Reading mutations at a nanobody–glutaredoxin interface

The binder, a nanobody, covers a patch of loops and adjoining helices on a glutaredoxin family protein from Alicyclobacillus. This surface mixes small nonpolar side chains, exposed backbone and charged groups. All structures and binding changes here are computed, and none has been checked by experiment.

Target: MSSNPRVVVYSSPTCSDCNAGKKFLTEHNIDYVDHDVSQQSEADALKKLTGKSIVPTFVINDKILYGFAASREEIEGLLLKSRS

Starting nanobody: EVQLLESGGGLVQAGDSLRLSCAASGRTEPPAITGWFRQAPGKEREFVAAINDDGRTTYYADSVKGRFTISRDNAKNTVYLQMNSLKPEDTAIYYCAANLVYFAIPDYRRGEFAYWGQGTQVTVSS

A model of the two together, with the target as the first chain:
Amino acid sequence: MSSNPRVVVYSSPTCSDCNAGKKFLTEHNIDYVDHDVSQQSEADALKKLTGKSIVPTFVINDKILYGFAASREEIEGLLLKSRS
Amino acid sequence: EVQLLESGGGLVQAGDSLRLSCAASGRTEPPAITGWFRQAPGKEREFVAAINDDGRTTYYADSVKGRFTISRDNAKNTVYLQMNSLKPEDTAIYYCAANLVYFAIPDYRRGEFAYWGQGTQVTVSS
């Protein structure tokens, strides 16, 4: 089966909303790639990808979502409903 | 990597002024937000002021409003804290802090910053 979503997170270690989002993914056994934007090259890559310098940024399949708390219901819909 | 270097601290008398500088190096683009924190002996580190990379959006702790002014010089990639009417209560180590990106839910008053300087001592005698 190839139905698992691709999940990428741009985050900073000192960002509490970022850490809440990553904890959510881990607790639901969702694999993801984390890009730590406290690293200069990753901050530059985020700006190039989205035109915005905001964390957390979630890329789920091809959908870009900004903020975990702000996007939580949509993230849950994309990641959990397809698994039930 | 981005490095922050504070300067401008020293020993002054109550009522005097000082200007602190926070120079950012290692990157040509300015940090999205730069702030100042301070820590007096035996106390928790506290927020003082912050400024966005647009140079216009500023934040101040109530204890310093009207006395301190934060500003930036884009040509030098440097943020300044002008401290006027200094009081003995302002005595602390002052730390510069910065983030390269904005947080969607910012809690800058609680010190959610990725980069920190080593600090500069400000001592205000009565």

Numbering is sequential along each chain, without an antibody scheme. Mutations are always in the binder, and each mutant is compared with the reference, the best design so far.

1. Framework aside, we begin in CDR3, where Tyr115 rests against target Ser38 and hydrogen-bonds to its backbone. Does Y115F reduce predicted affinity? Result: No, it stays about level. Phe115 loses the bond but keeps the packing, and binder Ala104 gains contact with target Ile54. The hydroxyl seems dispensable.

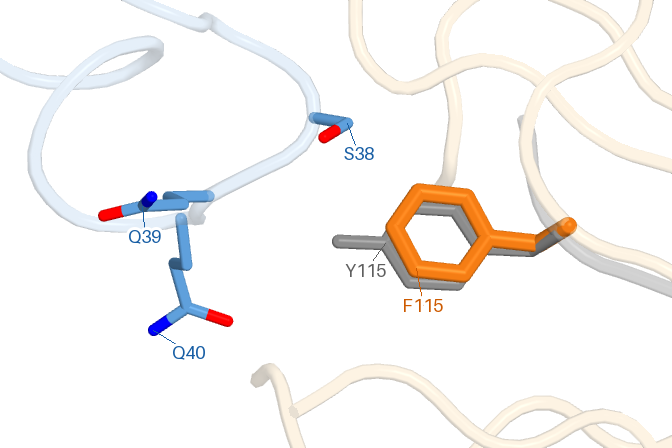
Y115F near target Ser38, Gln39 and Gln40, with the old side chain gray, the new one orange and the target blue. These views use one predicted model apiece and draw its polar contacts as dashes; only those that persist from model to model count as bonds in the text.

2. CDR3's Tyr102 forms backbone-to-backbone hydrogen bonds with target Ser53 and Val55. If we introduce Y102I, should we expect improvement? Result: Yes, improvement is predicted, and this becomes the reference. Both bonds persist. Binder Tyr115 gains a hydrogen bond to target Gln40, while contacts elsewhere with target Gln40, Ala43 and Ser16 disappear. These shifts do not clearly explain the gain.

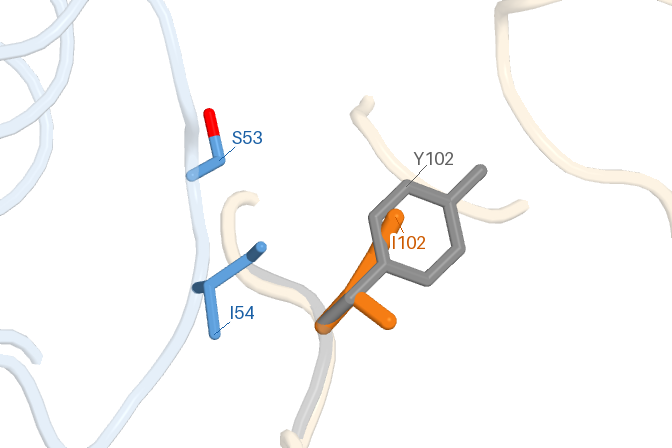
Y102I beside target Ser53 and Ile54.

3. In CDR3, Val101 nestles against target Val37, Ser53 and Val55, and Ile105 against Asp17. Is V101L/I105L a downgrade? Result: Yes, a large predicted one. No reliable binding arrangement emerges. Leucine's shape may fit poorly, but either mutation could be responsible.

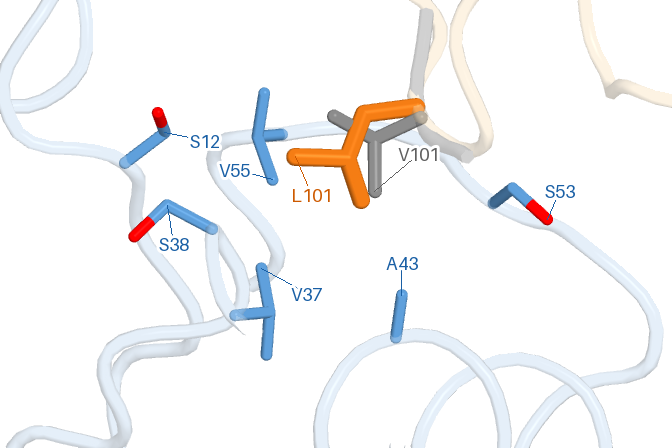
V101L amid target Val37, Ala43, Ser53 and Val55.

4. In CDR1, Arg27 forms a salt bridge with target Asp44, and Ala32 grazes target Ser53. Does R27A/A32T favour or disfavour binding? Result: It strongly disfavours predicted binding, leaving the binder's placement uncertain. Alanine cannot pair with Asp44, a plausible cost, though Thr32 may contribute.

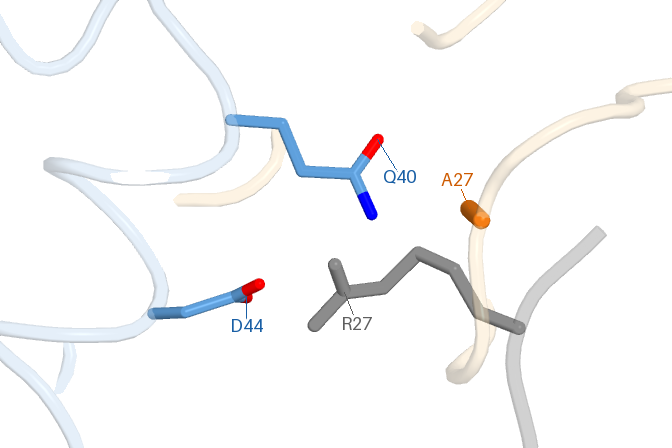
R27A near target Gln40 and Asp44.

5. CDR3's Ala104 bonds backbone to backbone with target Val55, while Ile105 leans on target Asp17. Does A104S/I105V reduce predicted affinity? Result: No, it is essentially unchanged. Both contacts survive, probably because serine offers the same backbone and valine remains branched and nonpolar.

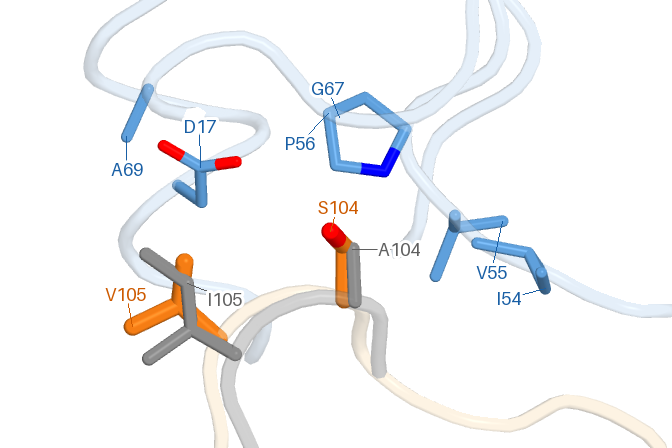
A104S/I105V with target Asp17, Ile54, Val55 and Pro56.

6. CDR3's Phe103 lies against target Thr14, Cys15 and Val55. Should we expect F103Y to improve the binder? Result: No, expect no meaningful change. Tyr103 keeps that packing and adds a hydrogen bond to Thr14, which perhaps only repays the hydroxyl's lost bonds to water.

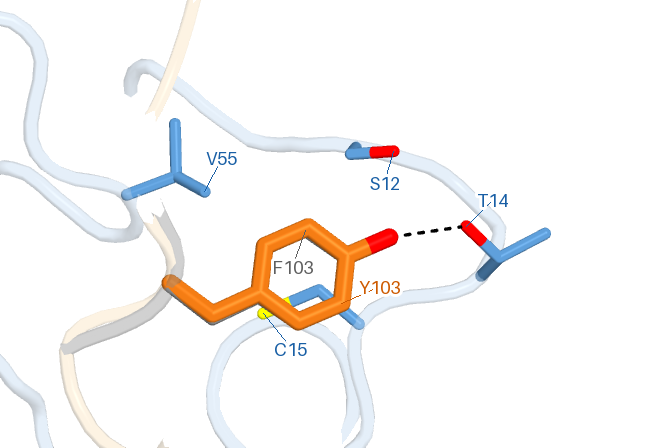
F103Y against target Thr14, Cys15 and Val55.

7. Binder Val101 contacts target Val37, Ser53 and Val55. Should V101S count as a downgrade? Result: Yes, the predicted decline is large, and the complex cannot be modelled with confidence. A small polar side chain probably leaves the two target valines poorly covered.

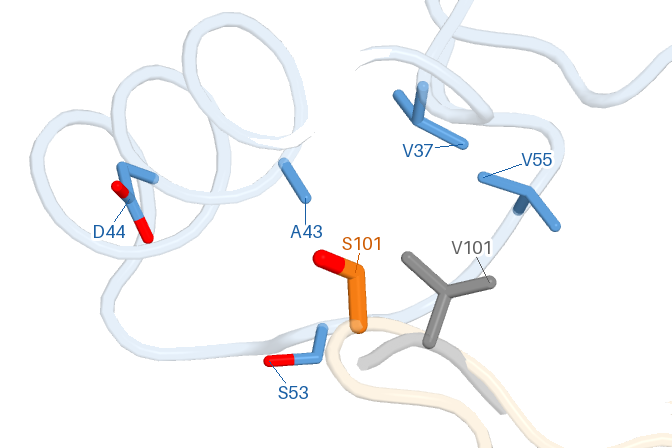
V101S laid onto the earlier design's pose, near target Val37, Ser53 and Val55.

8. CDR2's Asp53 just brushes target Lys47, and binder Ile105 touches target Asp17. How does D53Q/I105V bear on binding? Result: It is predicted to disfavour binding sharply. Gln53 finds no lasting partner, Val105 still meets Asp17, and contacts with target Gln40, Ser16 and Ser38 shift. Since mutant 5 tolerates Val105, suspicion falls on the charge lost near Lys47, though that mutation is never tested alone.

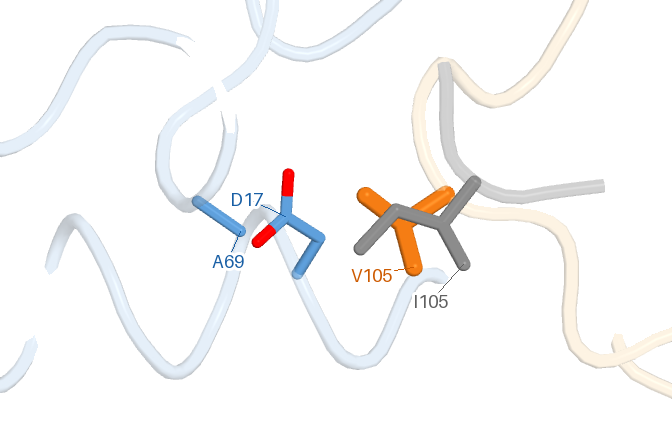
I105V near target Asp17 and Ala69.

9. Binder Arg27 pairs with target Asp44, and Phe103 covers target Thr14, Cys15 and Val55. Does R27K/F103V reduce predicted affinity? Result: Yes, greatly, and no dependable placement is found. Lysine keeps the charge with less reach, and valine lacks the broad ring, so either loss could matter.

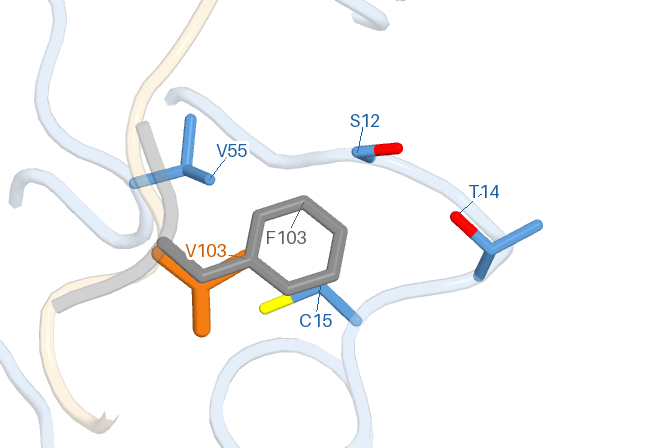
F103V near target Ser12, Thr14, Cys15 and Val55.

10. Neither Asn52 in CDR2 nor Asp107 in CDR3 touches the target consistently. If we introduce N52L/D107G, should we expect improvement? Result: Yes, improvement is expected, and this becomes the reference, retaining Ile102. Neither new residue makes steady contact either. An effect on loop shape is possible, but the contacts reveal neither the cause nor which mutation helps.

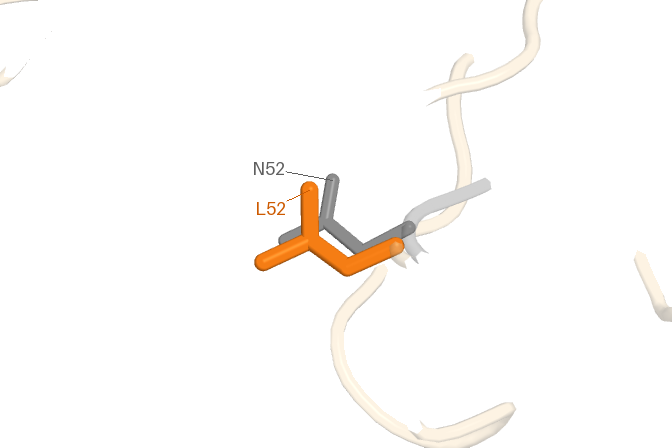
N52L, with no target residue close enough to be drawn.

11. CDR3's Leu100 sits against target Gln40 and Ala43. Is L100H a downgrade? Result: Yes, a downgrade is predicted. His100 keeps Gln40 and gains a backbone hydrogen bond to target Ser53, but loses Ala43. A polar ring probably suits that alanine's methyl group less well.

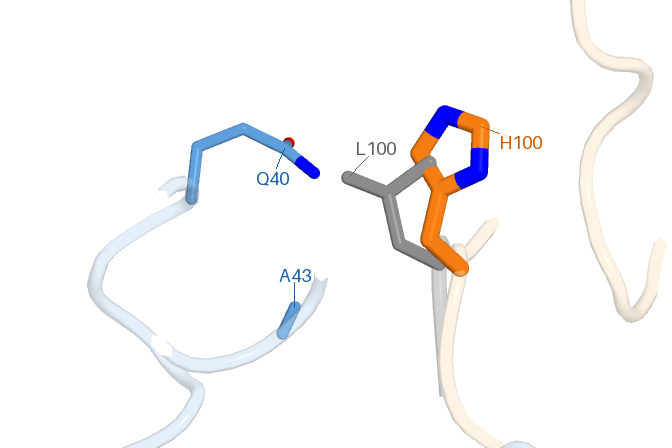
L100H beside target Gln40 and Ala43.

12. Binder Arg27 still forms its salt bridge with target Asp44. Does R27P favour or disfavour binding? Result: It disfavours binding in the model. Pro27 makes no persistent target contact. It has no hydrogen to donate to Asp44 and may also constrain CDR1.

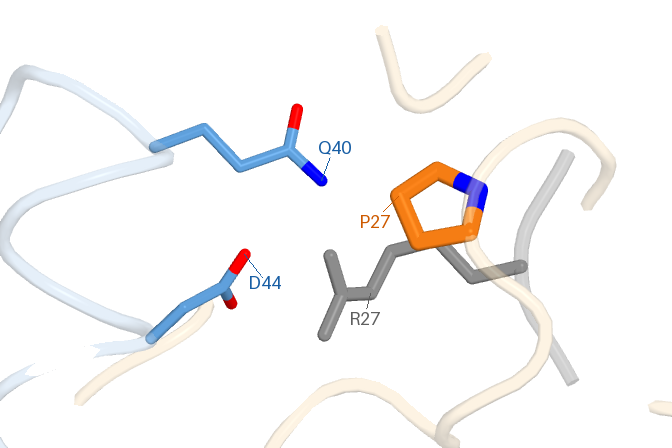
R27P near target Gln40 and Asp44.

13. Starting again from binder Arg27 paired with target Asp44, does R27H reduce predicted affinity? Result: No, it holds roughly steady. His27 hydrogen-bonds to Asp44 and rests on target Gln40, suggesting that a well-placed donor with some packing can replace the salt bridge.

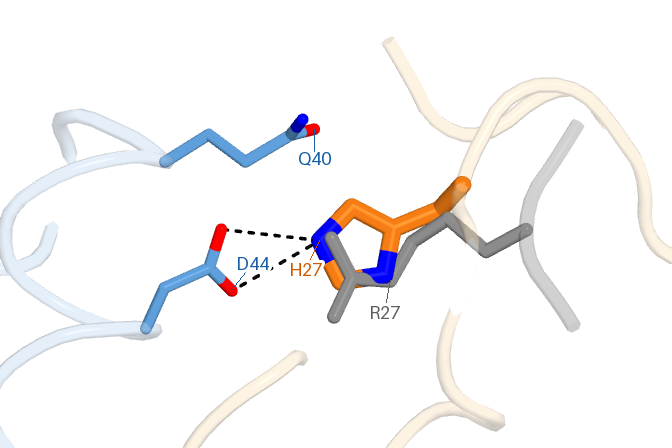
R27H beside target Gln40 and Asp44.

14. Binder Asp53 skims target Lys47, while Phe103 now contacts target Ser12, Thr14, Cys15 and Val55. Should we expect D53E/F103R to help? Result: No, expect a decline. Glu53 forms a salt bridge with Lys47. Arg103 hydrogen-bonds to Thr14 and touches Cys15, but loses Ser12 and Val55. The missing ring packing may outweigh the new polar bonds, though the mutations are not separated.

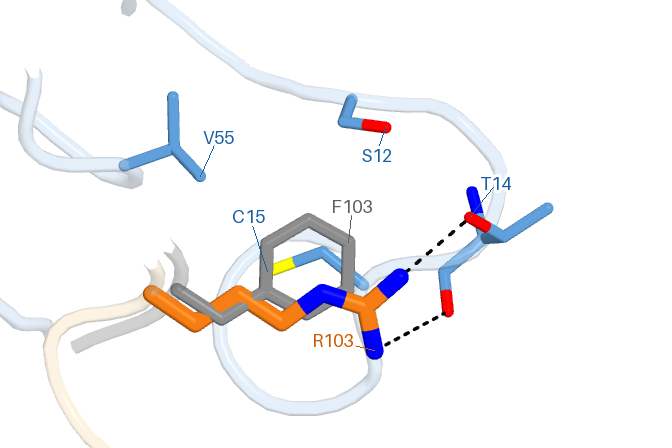
F103R near target Ser12, Thr14, Cys15 and Val55.

15. Binder Val101 now meets target Val37, Ala43, Ser53 and Val55, and Ile105 meets Asp17. Is V101M/I105N a downgrade? Result: Yes, by prediction it is. Met101 additionally reaches target Leu46, but Asn105 loses Asp17. Binder Leu100 also loses both its partners, and Phe103 loses target Ser12. Methionine may displace its neighbours, or asparagine may loosen the loop.

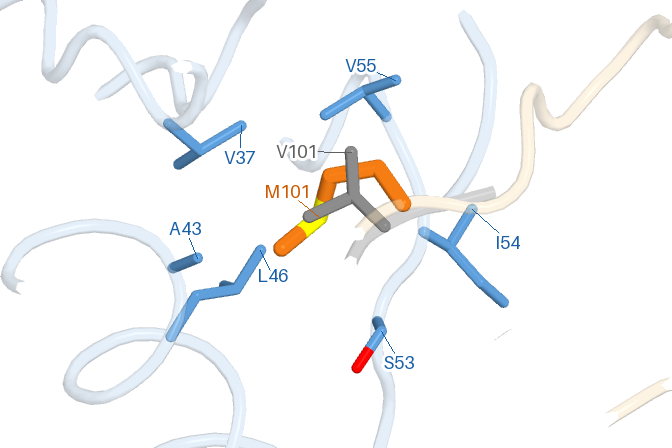
V101M amid target Val37, Ala43, Leu46 and Val55.

16. With binder Phe103 against target Ser12, Thr14, Cys15 and Val55, does F103Y favour or disfavour binding in this reference? Result: Neither, by prediction. Tyr103 gains the Thr14 hydrogen bond and gives up Ser12. As in mutant 6, the ring seems to matter more than the hydroxyl.

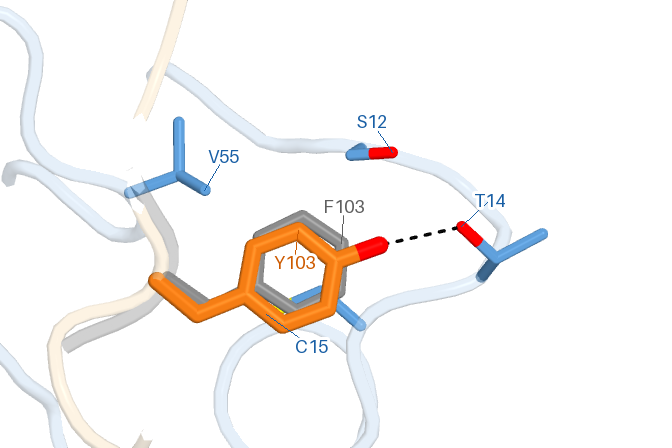
F103Y beside target Ser12, Thr14, Cys15 and Val55.

17. Binder Ile102 pairs through its backbone with target Ser53 and Val55. Does the reversion I102Y reduce predicted affinity? Result: No, it stays about the same. Tyr102 keeps both bonds and lies against target Ser53 and Ile54, and binder Ala104 also meets Ile54. Isoleucine's earlier advantage apparently depends on the surrounding sequence.

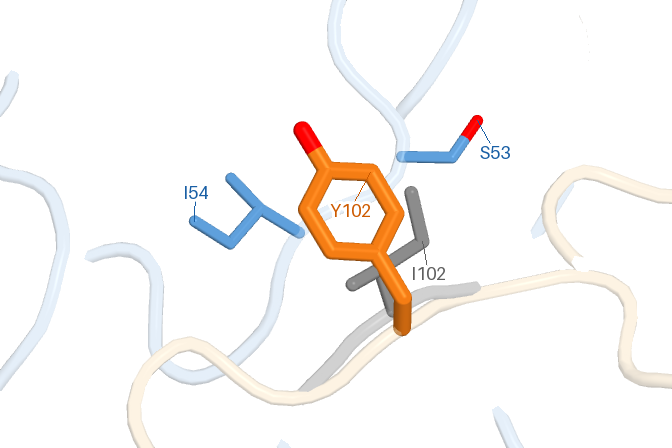
I102Y beside target Ser53 and Ile54.

18. Binder Leu100 touches target Gln40 and Ala43, and Ile105 touches target Asp17. If we introduce L100I/I105K, should we expect improvement? Result: No, a decline is expected. Both positions keep their partners, but Lys105 forms no salt bridge with Asp17. Binder Glu29 approaches the like-charged target Asp44, and Phe103 loses target Ser12. These shifts may explain the cost, without singling out either mutation.

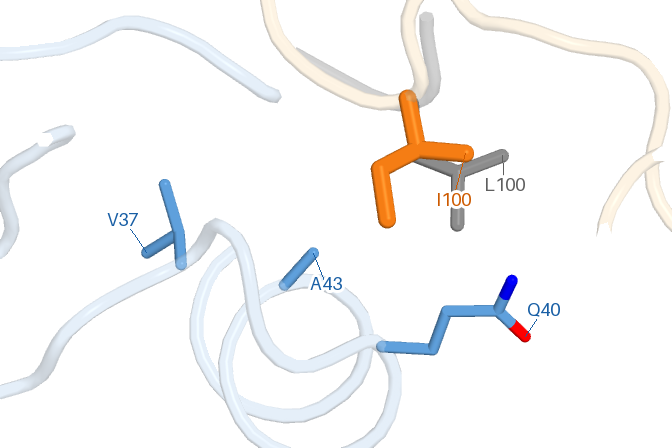
L100I near target Val37, Gln40 and Ala43.

The best design is mutant 10, carrying N52L/Y102I/D107G. It is predicted to bind far better than the start, with moderate confidence in the modelled interface. In that model, binder Glu29 forms a salt bridge with target Lys47, and the backbone of binder Gly111 hydrogen-bonds to target Thr14.

Final nanobody: EVQLLESGGGLVQAGDSLRLSCAASGRTEPPAITGWFRQAPGKEREFVAAILDDGRTTYYADSVKGRFTISRDNAKNTVYLQMNSLKPEDTAIYYCAANLVIFAIPGYRRGEFAYWGQGTQVTVSS

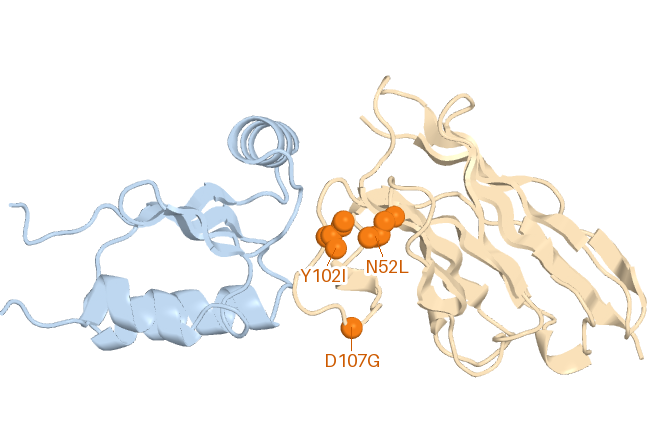
The whole final complex, with the target pale blue, the binder pale orange and side chains that differ from the start as orange spheres.

The predictions favour a largely nonpolar CDR3 whose backbone, at binder positions 102 and 104, pairs with target Ser53 and Val55. Those two positions allow some side-chain variety. Around them, the models prefer leucine at 100 against target Gln40 and Ala43, valine at 101 against Val37 and Val55, and an aromatic ring at 103 over Thr14, Cys15 and Val55. Isoleucine or valine suits 105, beside target Asp17. In CDR1, position 27 does best with arginine or histidine engaging target Asp44.

The clearest substitutions to avoid are serine at 101, histidine at 100 and proline at 27. Enlarging Val101, removing the ring at 103, making 105 polar and replacing Asp53 also look unfavourable, though only in double mutants. An added hydrogen bond or salt bridge does not by itself promise better predicted binding, especially when nonpolar packing is lost with it.